Biochemist: The target is corrinoid adenosyltransferase from Katanobacteria.

Target sequence: MKIYTRTGDNGKTSLFTGERTSKDALRIICIGTIDELNAAIGVVVSQLKNTPSSEDTAIRLRTIQRKLFTTGSSLANSNLSITQEDINNMEASIDYLTDHLPTLNNFILPGGSQAASSCHLARTICRRCERLLVTLNNTESIDPLVLQFFNRLSDYLFTIARAININEGTGEIIWNRHNL

Starting minibinder: QKEKVEKFAKELREVLEAYGDFSDKVIDKFVEFVEENEISSFLDLVENETAEDLVDFLRAKGISDSDQNDVFQVIIFFAAEEEKEEEEEEESQ

Computed backbone of the complex, before any changes:
Amino acid sequence: MKIYTRTGDNGKTSLFTGERTSKDALRIICIGTIDELNAAIGVVVSQLKNTPSSEDTAIRLRTIQRKLFTTGSSLANSNLSITQEDINNMEASIDYLTDHLPTLNNFILPGGSQAASSCHLARTICRRCERLLVTLNNTESIDPLVLQFFNRLSDYLFTIARAININEGTGEIIWNRHNL
Amino acid sequence: QKEKVEKFAKELREVLEAYGDFSDKVIDKFVEFVEENEISSFLDLVENETAEDLVDFLRAKGISDSDQNDVFQVIIFFAAEEEKEEEEEEESQ
């Protein structure tokens, strides 16, 4: 079986509804950037240590990957959609992790272990996804739950990166005036 | 002095708006903190105790840790520029 097709060779793609227009370019860029974020999260999973706490983190990240597929499919005009329950579950997960992390008394520098650093990189890609989706929404109404999902996801990835560092014993670099 | 604080608050808002990544709600809360605590420079804003107070304030106002950290990275850049300018003034005297 061939992994490629020739239907995209002219620089245009088909959406699920079969519509092809030049104004679909931003929507396709959004879908491609969501795919990039999904791949970046896959890198995080590949870098996790082999411990019970890492299995929990991997499960969380794989759940995010499945929901990213849903958001990309939704933008391609499929019947798949993000639900309010998806948002509520993410918020509950953020709260659970936050309750088990030390309170931040100051700002942090993004980094730490390899996996945590990659998770912060994924977070910045997530913020770029959100900016693109906001721009798209200005010209084509998109599902508000997708916008909420990406907004919460950047917070979730921040929290997961913190958890990775704590669980791996790496610690976080806290802001200090001397860093200036 | 209130005039210096008002000038800095305006500068802070302009800088954060120019970056384009931050919501009005997030920017408003940073500016509110500066006004309430009479902060008049980027260097003052990044001092350890002030930054700790800022984190507590923003959390109480519902600003996420992720947004807080991203804005603070911009603030650090301008604080570094202020410190360089102060060092140049001292050397030229």
């Amino acid at each position: 079986m061939k992994i490629y097709t020739r239907t995209g060779d002219n620089g245009k793609t088909s959406l699920f509804t079969g519509e092809r227009t030049s104004k679909d370019a931003l929507r396709i860029i959004c879908i491609g950037t969501i795919d990039e974020l999904n791949a970046a999260i896959g890198v995080v999973v590949s870098q996790l240590k082999n411990t019970p706490s890492s299995e929990d983190t991997a499960i969380r990240l794989r759940t995010i990957q499945r929901k990213l597929f849903t958001t990309g499919s939704s933008l391609a005009n499929s019947n798949l959609s993000i639900t309010q329950e998806d948002i509520n579950n993410m918020e509950a997960s953020i709260d659970y992790l936050t309750d088990h992390l030390p309170t931040l008394n100051n700002f942090i520098l993004p980094g730490g272990s390899q996996a945590a650093s990659s998770c912060h990189l994924a977070r910045t890609i997530c913020r770029r996804c959100e900016r693109l989706l906001v721009t798209l929404n200005n010209t084509e109404s998109i599902d508000p739950l997708v916008l909420q999902f990406f907004n919460r996801l950047s917070d979730y990835l921040f929290t997961i990166a913190r958890a990775i560092n704590i669980n791996e014993g790496t610690g976080e670099i806290i802001w200090n005036r001397h860093n200036l | 002095q209130k005039e210096k604080v008002e000038k800095f608050a305006k500068e802070l808002r302009e800088v954060l708006e120019a970056y384009g990544d931050f919501s009005d709600k997030v920017i408003d809360k940073f500016v509110e903190f500066v006004e309430e605590n009479e902060i008049s420079s980027f260097l003052d804003l990044v001092e350890n105790e002030t930054a700790e107070d800022l984190v507590d304030f923003l959390r109480a106002k519902g600003i996420s840790d992720s947004d807080q950290n991203d804005v603070f990275q911009v603030i650090i850049f301008f604080a570094a520029e202020e410190e360089k300018e102060e060092e140049e003034e001292e050397e030229s005297q």

Structural biologist: All the structures and binding outcomes we discuss are computed, not measured.

Biochemist: What does D65E/S66N do in the binder's helix 5?

Structural biologist: Both original residues rest against target F158, and S66 also meets target D155. The mutant is predicted to stabilize the complex and becomes the current lead. E65 adds contact with target L104 and a salt bridge to R162, while N66 hydrogen-bonds to target R123, S154 and D155. Longer side chains probably reach these partners better, though either mutation could be responsible.

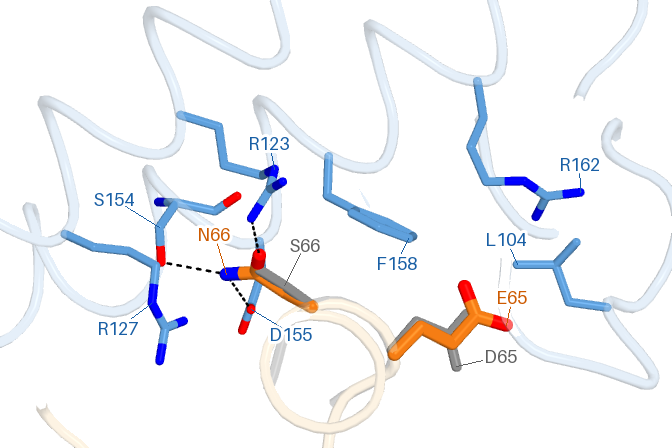
D65E/S66N, with old side chains gray, new ones orange and target residues, including R123, D155 and R162, blue. Each close-up shows one of several predicted models, with close polar atoms joined by dashes; a bond that most other predictions lack is treated as absent in the text.

Biochemist: What about D21V/E47M, in a loop and helix 3?

Structural biologist: D21 contacts target R131, and E47 forms a salt bridge with target R177. This pair is predicted to destabilize the complex, so it is dropped. V21 lies against target E130 and R131, and M47 against R177. Removing negative charges beside arginines may be the cost.

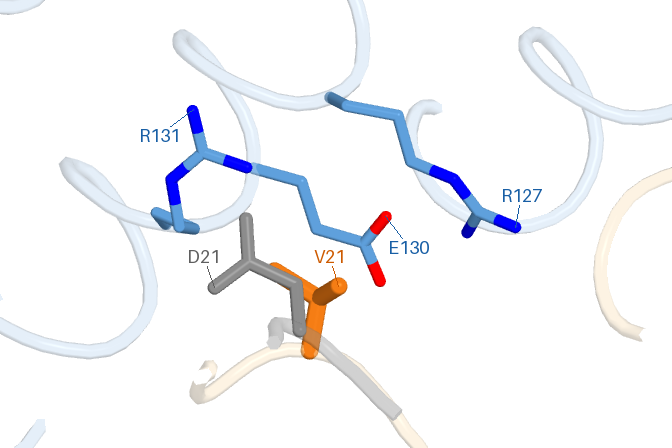
D21V near target E130 and R131, with the old binder laid onto the new pose.

Biochemist: And F72L/A80L, in helix 5?

Structural biologist: F72 sits against target F107 and W175, while A80 grazes target L180. The mutant is predicted to destabilize the complex, and the current lead stays. L80 meets target L180 more fully, but L72 loses W175, suggesting that leucine cannot span the two aromatic rings.

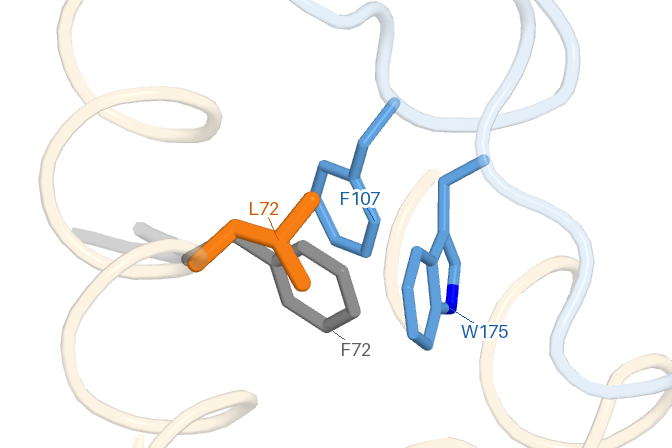
F72L beside target F107 and W175.

Biochemist: How does F22E/V55Q fare?

Structural biologist: Loop residue F22 skims target R127 and R131; V55, in helix 4, contacts target N105, N106 and F107. Predicted stability is about the same, so neither mutation is kept. E22 pairs with target R127 and Q55 hydrogen-bonds to the N106 backbone, but binder D70 loses its salt bridge to target R123, perhaps offsetting those gains.

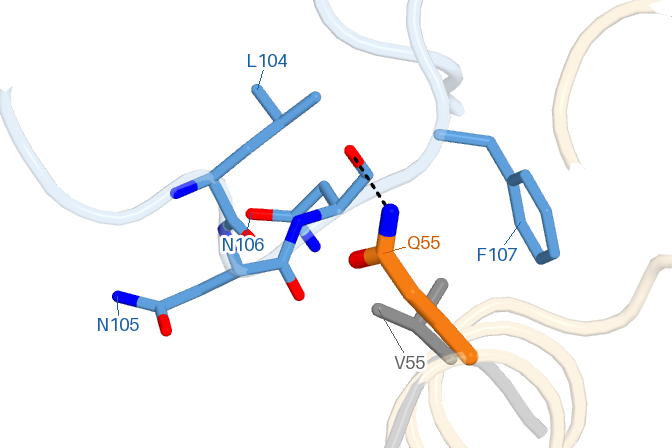
V55Q beside target N105, N106 and F107.

Biochemist: What happens with E52D/E83S, in helices 4 and 5?

Structural biologist: E52 touches target N106, and E83 has a salt bridge to target R177. The mutant is predicted to leave stability essentially unchanged and is set aside. D52 hydrogen-bonds to target N106, while S83 has no lasting contact. Either the changes cancel or that salt bridge matters little.

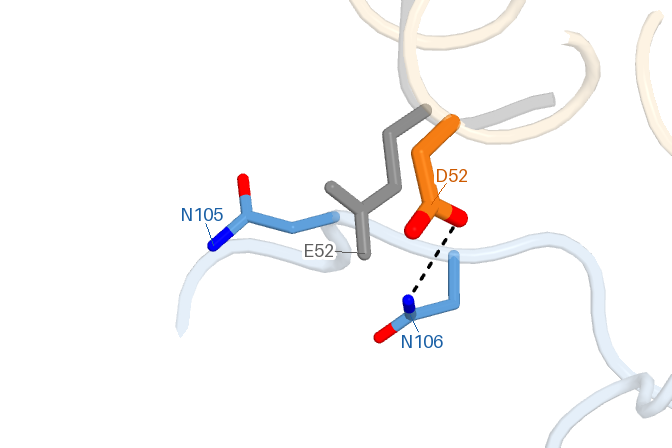
E52D near target N105 and N106.

Biochemist: And E47M/E49V/E83K?

Structural biologist: E47 and E83 both pair with target R177; E49, in a loop, has no steady partner. Together the mutations are predicted to stabilize the complex, and all three join the current lead. M47 lies along target R177 and hydrogen-bonds to it through the binder backbone, V49 brushes it, and K83 contacts target L180 and bonds to its backbone. These contacts may outweigh the lost salt bridges, but no single mutation can be credited.

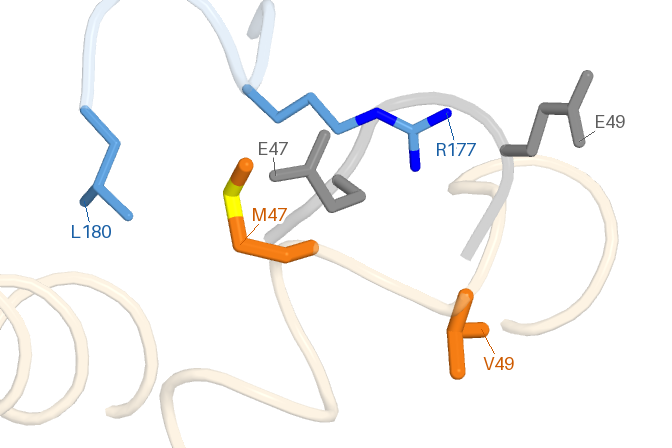
E47M/E49V with target R177 and L180.

Biochemist: What does A51P/V55L do in helix 4?

Structural biologist: Both old residues contact target N106 and F107, and V55 also reaches N105. This mutant is predicted to stabilize the complex and takes over as the current lead. P51 adds target W175, L55 keeps valine's partners, and binder V46 gains a backbone hydrogen bond to target R177. The pair plausibly fits the target's loops more snugly, and proline may stiffen the binder locally.

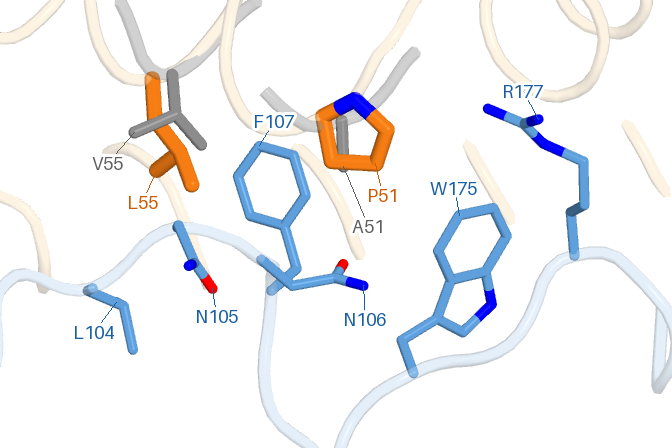
A51P/V55L against target N106, F107 and W175.

Biochemist: How about D67Q/D70W, in helix 5?

Structural biologist: Both aspartates form salt bridges with target R127, and D70 also with R123. Replacing them is predicted to destabilize the complex, so they stay. Q67 only grazes target N151, and W70 leans on R127. Neutral side chains apparently cannot make up for the lost charge pairing.

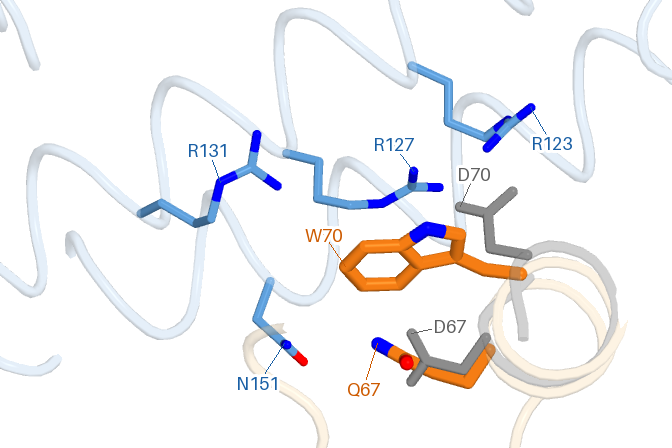
D67Q/D70W near target R123, R127 and N151.

Biochemist: And E52P/Q73E/K83A, across helices 4 and 5?

Structural biologist: E52 now contacts target N105, Q73 skims target I108 and L109, and K83 rests on target L180. The combination is predicted to destabilize the complex and is discarded. P52 hardly reaches target N105, while E73 and A83 have no steady partners. Thinner contact may explain it, though proline could also disturb its helix.

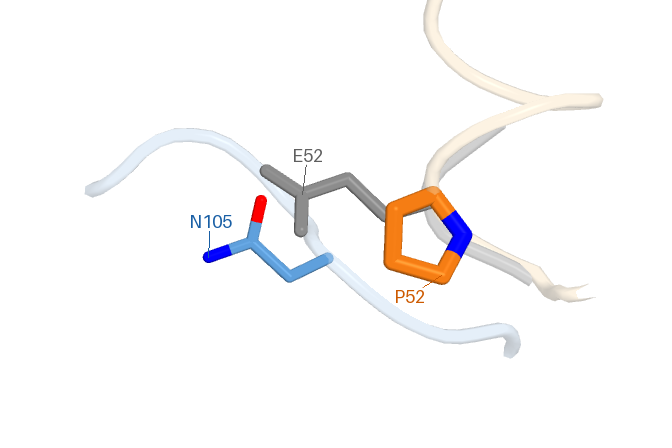
E52P beside target N105.

Biochemist: What comes of the loop mutant G20K/D21V?

Structural biologist: G20 lightly touches target R131; D21 forms a salt bridge with it and a backbone hydrogen bond to target R127. The mutant is predicted to destabilize the complex, leaving the current lead in place. K20 brushes target V134 and T135, and V21 contacts target E130 and R131 without either bond. Both mutants containing D21V fare worse, which points toward the missing aspartate.

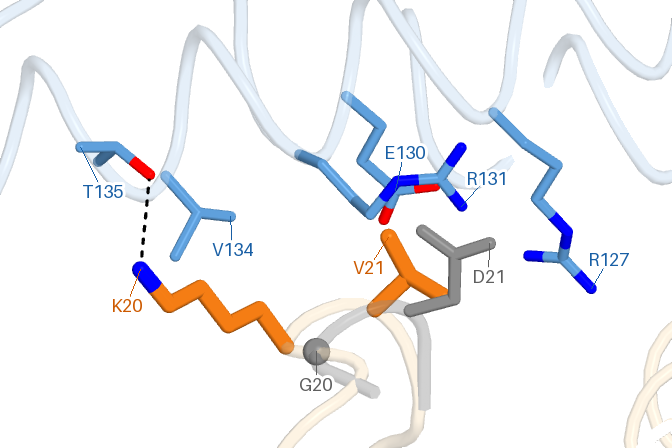
G20K/D21V near target R127, R131 and V134, with the old binder laid onto the new pose.

Biochemist: What about Y19E/G20K?

Structural biologist: Y19, in helix 1, makes no steady target contact, and G20 just reaches target R131. Little change in stability is predicted, and neither mutation is adopted. Both new side chains merely graze target R131, so these positions are probably peripheral.

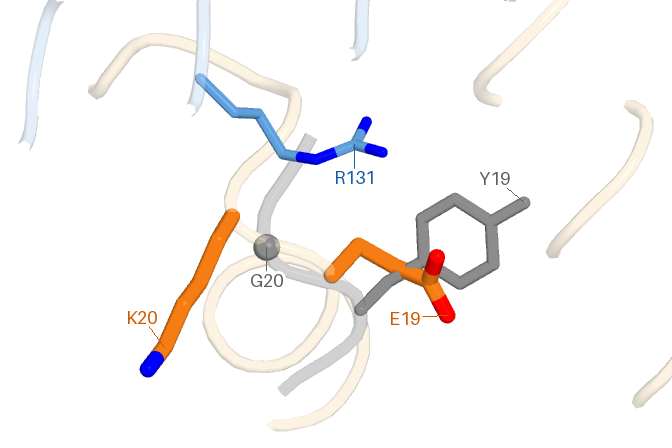
Y19E/G20K near target R131.

Biochemist: How does E65V/D67H fare in helix 5?

Structural biologist: E65 contacts target L104 and F158 and pairs with R162, while D67 pairs with target R127. This mutant is predicted to destabilize the complex severely and is rejected. V65 retains only target F158, and H67 makes glancing contacts around target R127 and D155. Losing acidic partners for both arginines is the likely cause.

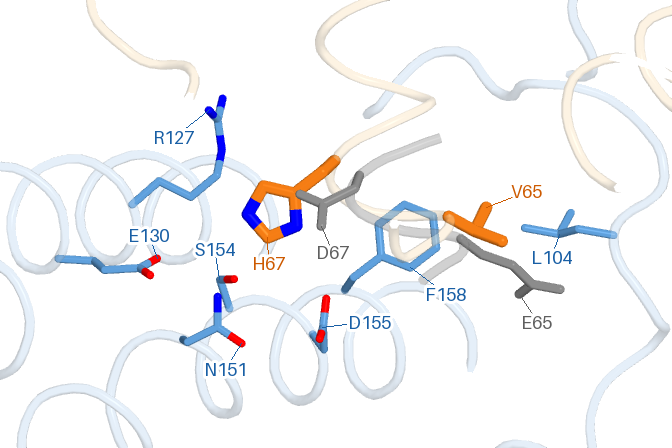
E65V/D67H among target L104, R127, D155 and F158.

Biochemist: And V46D/N66R, in helices 3 and 5?

Structural biologist: V46 nestles against target W175 and L180, with a backbone hydrogen bond to R177. N66 bonds to target R123, S154 and D155. The mutations are predicted to destabilize the complex greatly, so neither is kept. No reliable binding arrangement emerges, leaving the new contacts unknown. An acid in a hydrophobic patch and a bulky positive charge beside target R123 are both plausible liabilities.

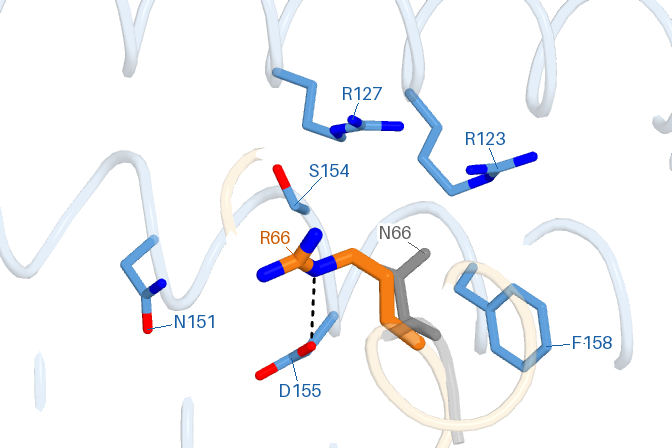
N66R with target R123, S154 and D155.

Biochemist: What does R59I/Q68I do, in helices 4 and 5?

Structural biologist: R59 hydrogen-bonds to the backbone of target L104, and Q68 skims target F107. The pair is predicted to destabilize the complex and is not carried forward. I68 settles against target F107, but I59 has no steady contact. The added hydrophobic contact seems not to repay the lost hydrogen bond.

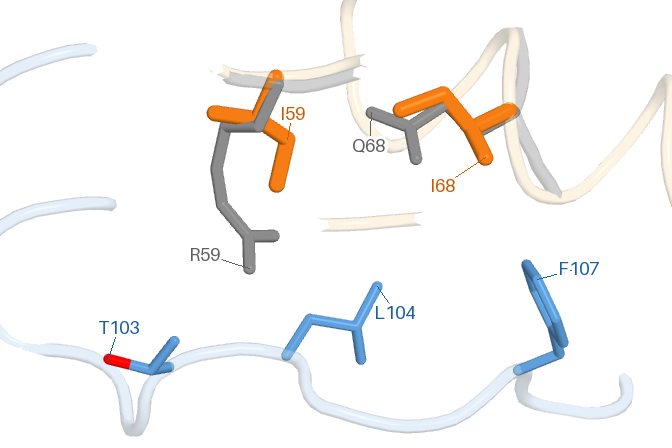
R59I/Q68I near target T103, L104 and F107.

Biochemist: How about D21E/F72L?

Structural biologist: D21 engages target R127 and R131 from its loop, while F72 spans target F107 and W175. This mutant is predicted to destabilize the complex sharply, and the current lead stands. Its placement is too uncertain for contacts to explain the result. Every mutant altering either position has fared worse, although none isolates one.

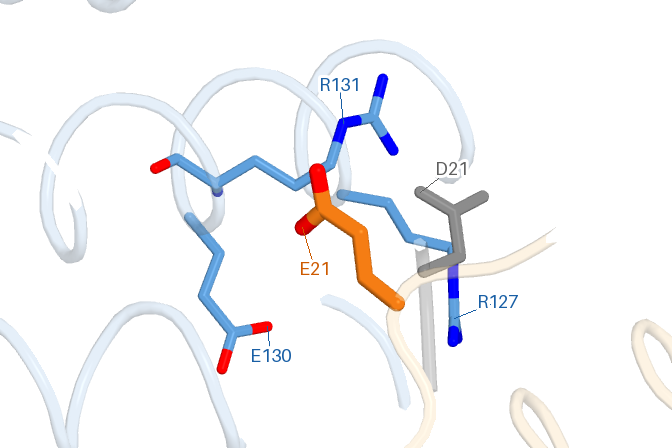
D21E near target R127, E130 and R131, with the mutant laid onto the earlier design's pose.

Biochemist: And P51W/R59E, in helix 4?

Structural biologist: P51 fits against target N106, F107 and W175, and R59 bonds to the target's L104 backbone. These mutations are predicted to destabilize the complex strongly and are dropped. W51 contacts target F107 and R177 but misses N106 and W175, while E59 finds no lasting partner. Tryptophan may be too large here, and a glutamate side chain cannot donate arginine's hydrogen bond.

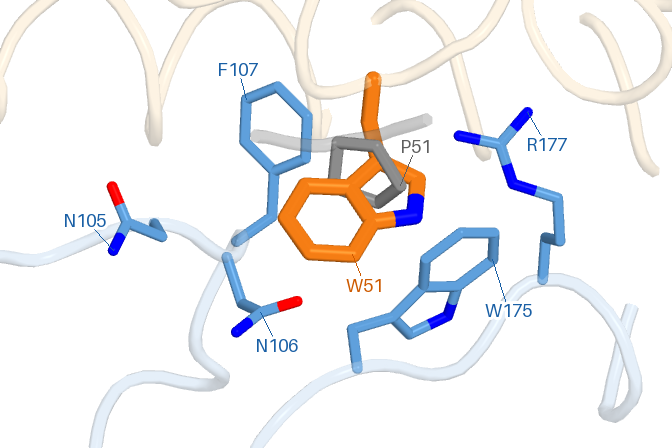
P51W among target N106, F107, W175 and R177.

Biochemist: Which design comes out best overall?

Structural biologist: The one carrying E47M/E49V/A51P/V55L/D65E/S66N/E83K. Relative to the start, this set is predicted to stabilize the complex greatly, with a confidently modelled interface.

Final sequence: QKEKVEKFAKELREVLEAYGDFSDKVIDKFVEFVEENEISSFLDLVMNVTPEDLLDFLRAKGISENDQNDVFQVIIFFAAEEKKEEEEEEESQ

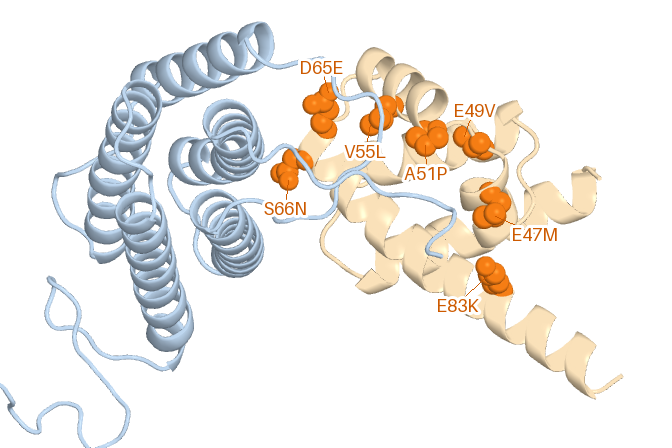
The whole final complex, with the target pale blue, the binder pale orange and side chains that differ from the start as orange spheres.

Biochemist: So what does this target want from a binder?

Structural biologist: The predictions favor acids facing the arginines on the target's helices: binder D21 at target R131, E65 at R162, D67 at R127, and D70 at R123 and R127. Among them, binder position 66 suits a compact, neutral hydrogen-bonding residue such as asparagine.

Against the target's loops, especially F107 and W175, they favor closely fitting nonpolar side chains: binder V46, P51, L54, L55, F72 and I76. Binder R59 and N69 add hydrogen bonds to the target's backbone, and K83 covers target L180. Target R177 appears to need no acid, accepting binder M47 and backbone hydrogen bonds instead.

They disfavor neutralizing the acids that face the helices, putting charge at binder position 46 or 66, adding great bulk at 51, shrinking F72 or replacing R59. Because the mutations come in groups, each of these preferences remains an inference.